# Antibody Fv substitutions at an arginine-rich site on a PTS EIIA domain

A surface that sets exposed hydrophobic side chains beside a cluster of arginines poses a double problem: a binder must cover the nonpolar patch while compensating the charges it takes out of water. The PTS EIIA type-2 domain of the multiphosphoryl transfer protein from Xanthomonas campestris pv. campestris presents such a site. None of the binders described here has been made or assayed, and all structures and binding effects are predictions.

Target sequence: APVTPDLVRLRATARDKDDAIAQAAQLLVAAGCVAPGYDASMRRREGLANTFLGHGLAIPHGVGEDRHLVRRDGIAVLQLPEGVEWNPGQTTRLVVGIAAQSDTHITLLRRLTRLIQDPAQLEALFTTDDPAVIVAALTGD

Starting Fv: VH: QITLKESGPTLVKPTQTLTLTCTFSGFSLSNLLLGVSWIRQPPGKALEWLASIVFFDYIGYNPSLKSRLTVTKDTSKNQVVLTMTNMDPVDTATYYCAREDLLGLTYWGQGTLVTVSS VL: DIQMTQSPSSLSTSVGDRVTITCRASQDNDNFVAWYQQKPGKAPKLLIYDNSKLASGVASRFSGSGSGTDFTFTISSLQPEDVATYFCQQYEGSRITFGQGTKLEIK

Numbering is sequential along each chain. Binder residues are labelled VH or VL, and unlabelled residues belong to the target. Each step modifies the working design, the best so far, and is compared with it.

## The VH CDR1 edge

Step 1 puts asparagine in place of VH Ser30, which grazes Ala49, and alanine in place of VH Gly60, which has no lasting target contact. The variant is predicted to bind about as tightly as the working design and is not kept. VH Asn30 brushes Ala49 and Asn50, while VH Ala60 stays off the target, suggesting that both positions are peripheral.

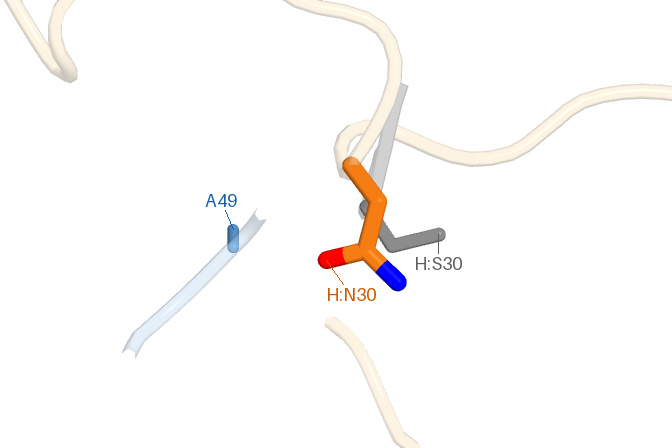
Asparagine in place of VH Ser30 near target Ala49, with the old binder overlaid on the new pose, the old side chain gray, the new one orange and the target blue. The close-ups each come from a single predicted structure, whose polar contacts are dashed; only those that persist from model to model count as bonds in the text.

## Around target Arg110

Step 2 puts glutamine in place of VL Tyr91, a CDR3 residue that lies against Arg110 and forms a backbone hydrogen bond with it. Carrying this substitution, the binder forms a slightly stronger predicted interaction and becomes the working design. VL Gln91 hydrogen-bonds to Arg110, which gains a backbone hydrogen bond with VH Leu102 and loses one with VL Gly93. A smaller, polar neighbor may let the arginine settle better between the chains.

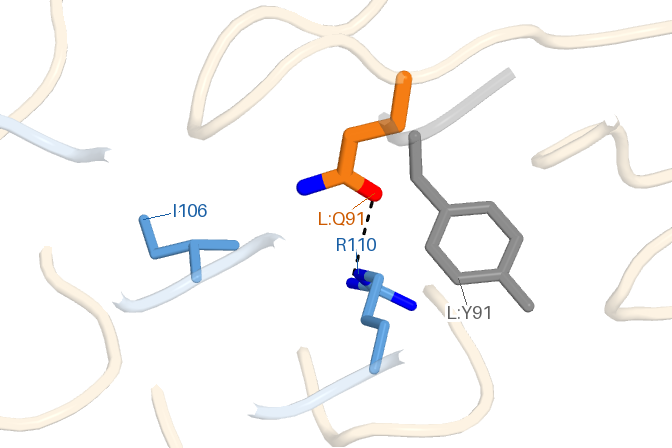
Glutamine in place of VL Tyr91, with target Ile106 and Arg110.

Step 3 puts aspartate in place of VL Phe32, whose ring in CDR1 rests against Thr107, Arg110 and Arg114. The predicted consequence is greatly weakened binding, and phenylalanine stays. VL Asp32 touches Arg110 and forms a salt bridge with it, but gives up the other packing. Charge pairing apparently cannot replace a broad surface against the long arginine side chains.

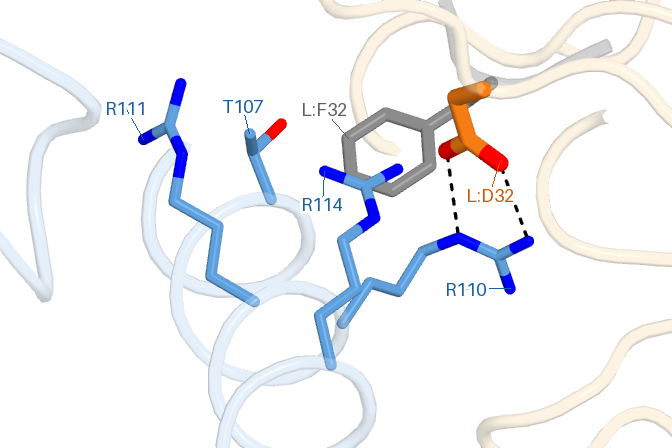
Aspartate in place of VL Phe32, with target Thr107, Arg110, Arg111 and Arg114.

Step 4 combines glutamate in place of VH Ser30, which skims Arg45 and Ala49, with tyrosine in place of VH Glu100, a CDR3 salt-bridge partner of Arg110. In the model the pair seems roughly neutral for binding, and it is set aside. VH Glu30 makes no stable contact, while VH Tyr100 hydrogen-bonds to Arg110, which may make up for the lost salt bridge.

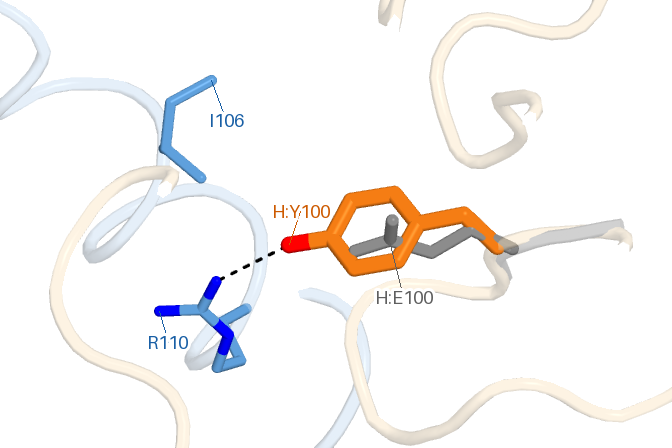
Tyrosine in place of VH Glu100 near target Ile106 and Arg110, with the old binder overlaid on the new pose.

Step 5 puts tryptophan in place of VL Phe32, the ring against Thr107, Arg110 and Arg114. Given this substitution, the binder is expected to bind much as before, so the working design stands. VL Trp32 retains the packing against both arginines. Together with the aspartate result, this suggests that an aromatic face matters here but extra size adds little.

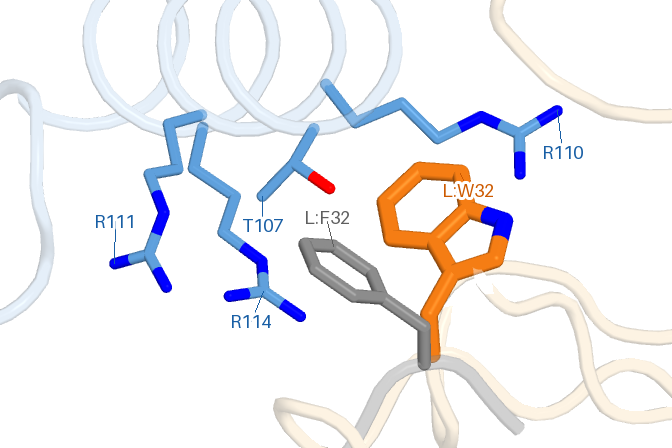
Tryptophan in place of VL Phe32, with target Thr107, Arg110, Arg111 and Arg114.

Step 6 pairs isoleucine in place of the same VL Phe32 with threonine in place of VH Leu102, a CDR3 residue that contacts Leu109 and has a backbone hydrogen bond with Arg110. This variant is predicted to bind far more loosely and is dropped. VH Thr102 keeps the backbone bond but touches Thr113 instead of Leu109, and VL Ile32 only grazes Thr107 and Arg114. Poorer packing at either position could be responsible.

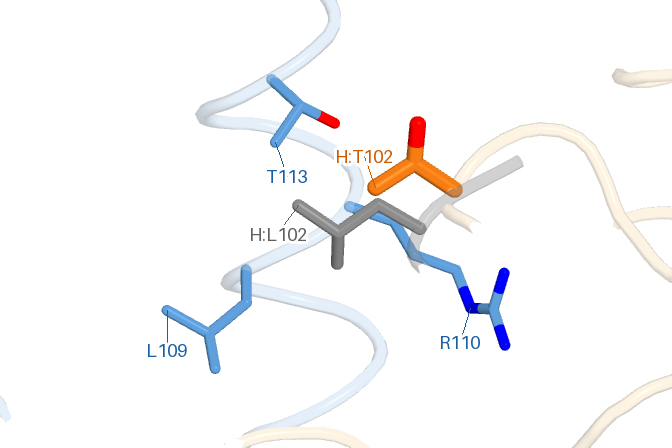
Threonine in place of VH Leu102, with target Leu109, Arg110 and Thr113.

## VH CDR2 and CDR3 along the target helix

Step 7 puts aspartate in place of VH Tyr58, which reaches from CDR2 across Ser102, Asp103 and His105. With it, the binder forms a weaker predicted interaction, and tyrosine is retained. VH Asp58 hydrogen-bonds to His105 but loses the ring's packing. That loss, perhaps with repulsion from Asp103, may account for the cost in this background.

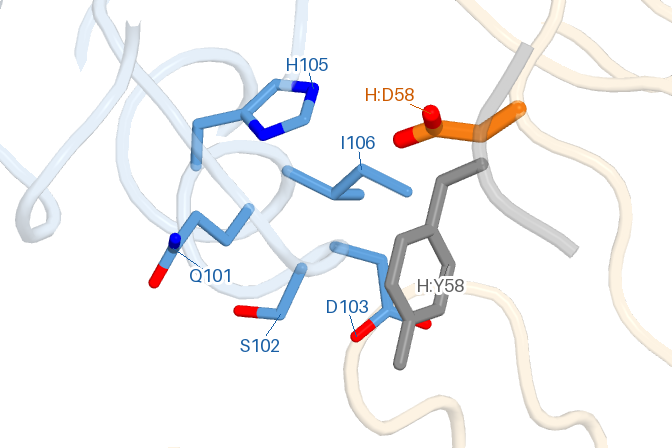
Aspartate in place of VH Tyr58, with target Gln101, Ser102, Asp103, His105 and Ile106.

Step 8 puts glycine in place of VH Leu102, the neighbor of Leu109 and Arg110. The computed consequence is weakened binding, so leucine remains. VH Gly102 makes only a backbone hydrogen bond with Arg114, and VH Leu33 also leaves Leu109. The position probably needs a substantial nonpolar side chain, and glycine may also loosen the loop.

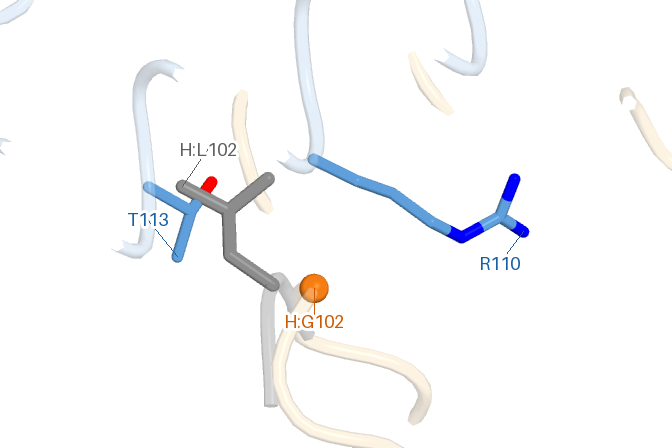
Glycine in place of VH Leu102 near target Arg110 and Thr113, with the old binder overlaid on the new pose.

## From target Arg110 to Arg114

Step 9 puts tryptophan in place of VH Asp101, which has a backbone hydrogen bond with Arg110, and aspartate in place of VL Phe32, which covers Thr107, Arg110 and Arg114. The pair appears to hurt predicted binding and is not kept. VH Trp101 finds no steady partner, and VL Asp32 again forms a salt bridge with Arg110. The penalty is smaller than with VL Asp32 alone, so the tryptophan may compensate indirectly, perhaps through new packing by VH Leu102 on Gln117 and VH Leu103 on Arg110.

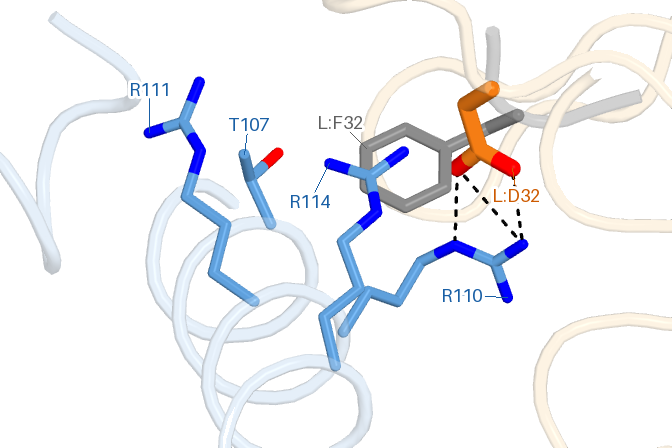
Aspartate in place of VL Phe32, shown among target Thr107, Arg110, Arg111 and Arg114.

Step 10 puts tryptophan in place of VL Asn31, a CDR1 residue in marginal contact with Arg114. Given this change, the binder is expected to bind slightly worse, and asparagine stays. VL Trp31 gains a backbone hydrogen bond with Arg114, but VL Asp30 loses its own, and the salt bridge between VH Glu100 and Arg110 disappears. The bulky ring may shift the fit around both arginines.

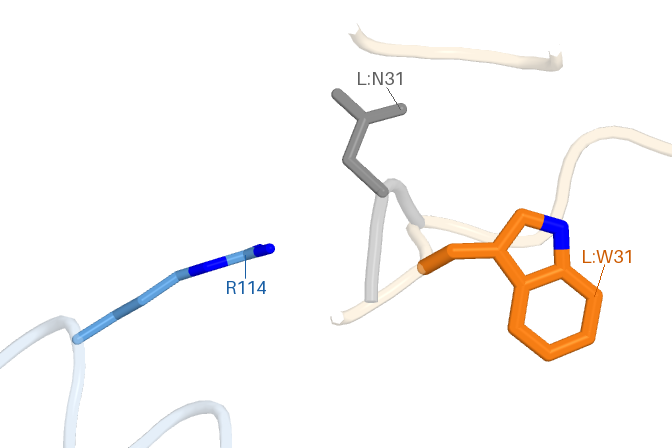
Tryptophan in place of VL Asn31, with target Arg114.

Step 11 puts alanine in place of VL Asp50, a CDR2 residue that sits against Arg114 in a salt bridge. The variant is predicted to bind much more loosely and is discarded. VL Ala50 has no persistent target contact, and the backbone hydrogen bond between VL Asp30 and Arg114 is also lost. This isolated substitution points to the carboxylate as an important anchor for Arg114.

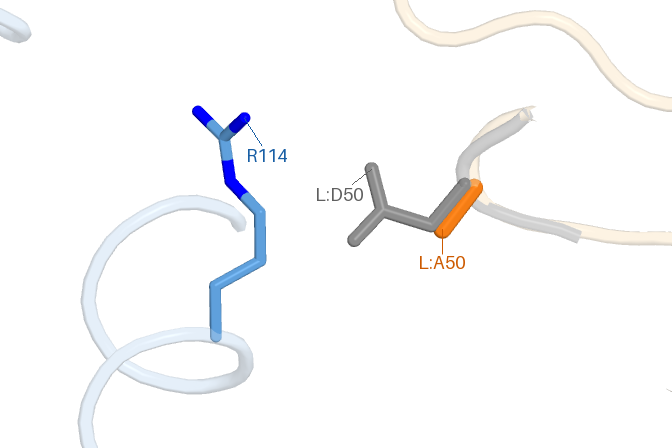
Alanine in place of VL Asp50, with target Arg114.

## The hydrophobic patch and its polar rim

Step 12 puts phenylalanine in place of VH Val54, which scarcely reaches Ile106 from CDR2, and methionine in place of VH Leu102, which contacts Leu109 and Arg110. Carrying both, the binder forms a far stronger predicted interaction and becomes the working design. VH Phe54 packs against Ile106, while VH Met102 spans Leu109, Arg110 and Thr113 and keeps the backbone hydrogen bond. VH Tyr58 also gains contact with Ile106 and a hydrogen bond to Asp103. Fuller coverage of the helix is the likely reason, although neither substitution can be credited alone.

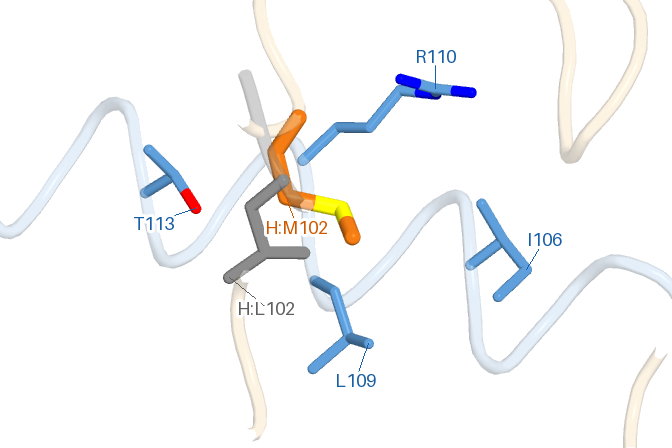
Methionine in place of VH Leu102, with target Ile106, Leu109, Arg110 and Thr113.

Step 13 puts aspartate in place of VH Tyr58, now touching Ser102, Asp103 and Ile106, and lysine in place of VH Ile59, which has no regular target contact. The predicted result is essentially preserved binding, and the working design is unchanged. VH Asp58 hydrogen-bonds to His105 and this time also packs against His105 and Ile106, while VH Lys59 stays off the target. That packing may explain the contrast with step 7, but the effect of the lysine cannot be separated from that of the new background.

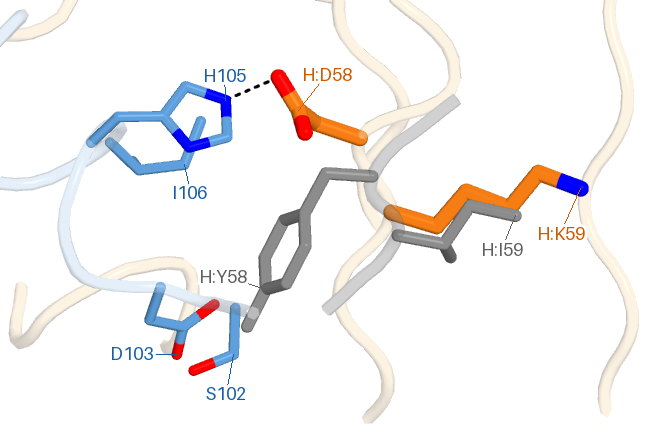
Aspartate in place of VH Tyr58 and lysine in place of VH Ile59, with target Ser102, Asp103, His105 and Ile106.

Step 14 puts valine in place of VH Phe55, which rests on His61, and phenylalanine in place of VL Gln91, now packed against Arg110. As modelled, the pair seems to impair binding and is not adopted. VH Val55 merely brushes Leu109, VL Phe91 still lies against Arg110, and VH Leu32 loses contact with Thr51, Leu53 and Ile59. Reduced coverage of the target's loops is a plausible cause, though the return of a ring at VL position 91 may contribute.

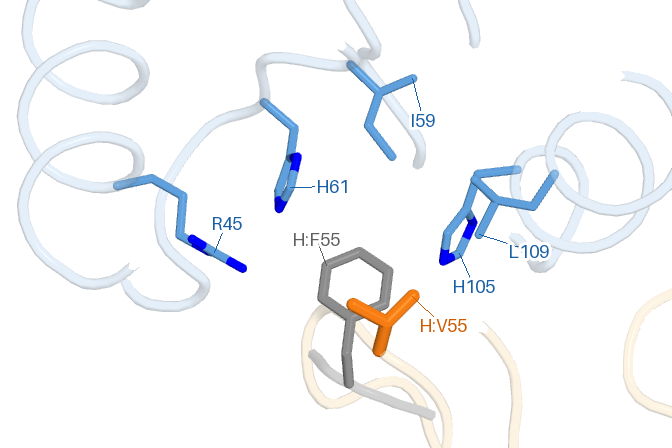
Valine in place of VH Phe55, with target Arg45, Ile59, His61, His105 and Leu109.

Step 15 puts aspartate in place of both VH Phe56, which leans on His105, and VH Glu100, which pairs with Arg110. Given these substitutions, the binder is expected to bind slightly better, and both are carried forward. VH Asp56 hydrogen-bonds to His105 and has a backbone hydrogen bond with Arg67, while VH Asp100 maintains the salt bridge. VH Leu33 and VH Phe55 also gain packing against target Ile59. A polar residue may suit the rim near His105, but the two contributions are not resolved.

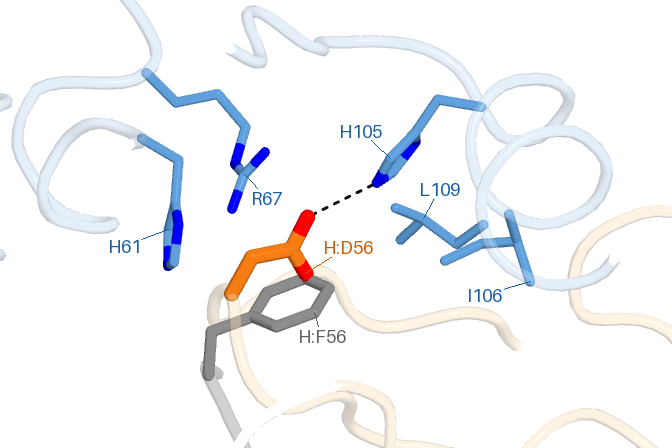
Aspartate in place of VH Phe56, with target His61, Arg67, His105, Ile106 and Leu109.

## The interface as a whole

The best design of the series is that of step 15, which carries VH Phe54, VH Asp56, VH Asp100, VH Met102 and VL Gln91. It is predicted to bind far better than the start, and its interface is modelled with confidence.

Final Fv: VH: QITLKESGPTLVKPTQTLTLTCTFSGFSLSNLLLGVSWIRQPPGKALEWLASIFFDDYIGYNPSLKSRLTVTKDTSKNQVVLTMTNMDPVDTATYYCARDDMLGLTYWGQGTLVTVSS VL: DIQMTQSPSSLSTSVGDRVTITCRASQDNDNFVAWYQQKPGKAPKLLIYDNSKLASGVASRFSGSGSGTDFTFTISSLQPEDVATYFCQQQEGSRITFGQGTKLEIK

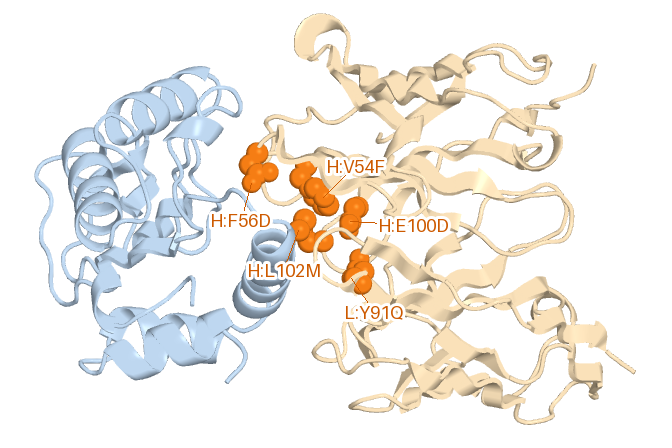
The final complex, with the target pale blue, the binder pale orange and the side chains that differ from the start as orange spheres.

At the arginine cluster, the predictions favor acidic partners combined with aromatic packing. VL Asp50 anchors Arg114, and VL Phe32 lies across the arginines, with tryptophan an acceptable alternative. VL Asp30 pairs with Arg111 and Arg114, although it is never varied. Arg110 appears to accept an acid or a hydrogen-bonding tyrosine at VH position 100, and slightly prefers glutamine to tyrosine at VL position 91.

Over Ile106, Leu109 and the adjoining loops, the predictions favor large nonpolar side chains: VH Phe54 and VH Met102 as a pair, and probably VH Phe55. At the rim, tyrosine is the more dependable choice at VH position 58, while VH position 56 accommodates aspartate. The changes to avoid, on predicted binding, are removing the acid at VL position 50, trading the ring at VL position 32 for a charge, stripping the side chain from VH position 102 and, less strongly, placing tryptophan at VL position 31.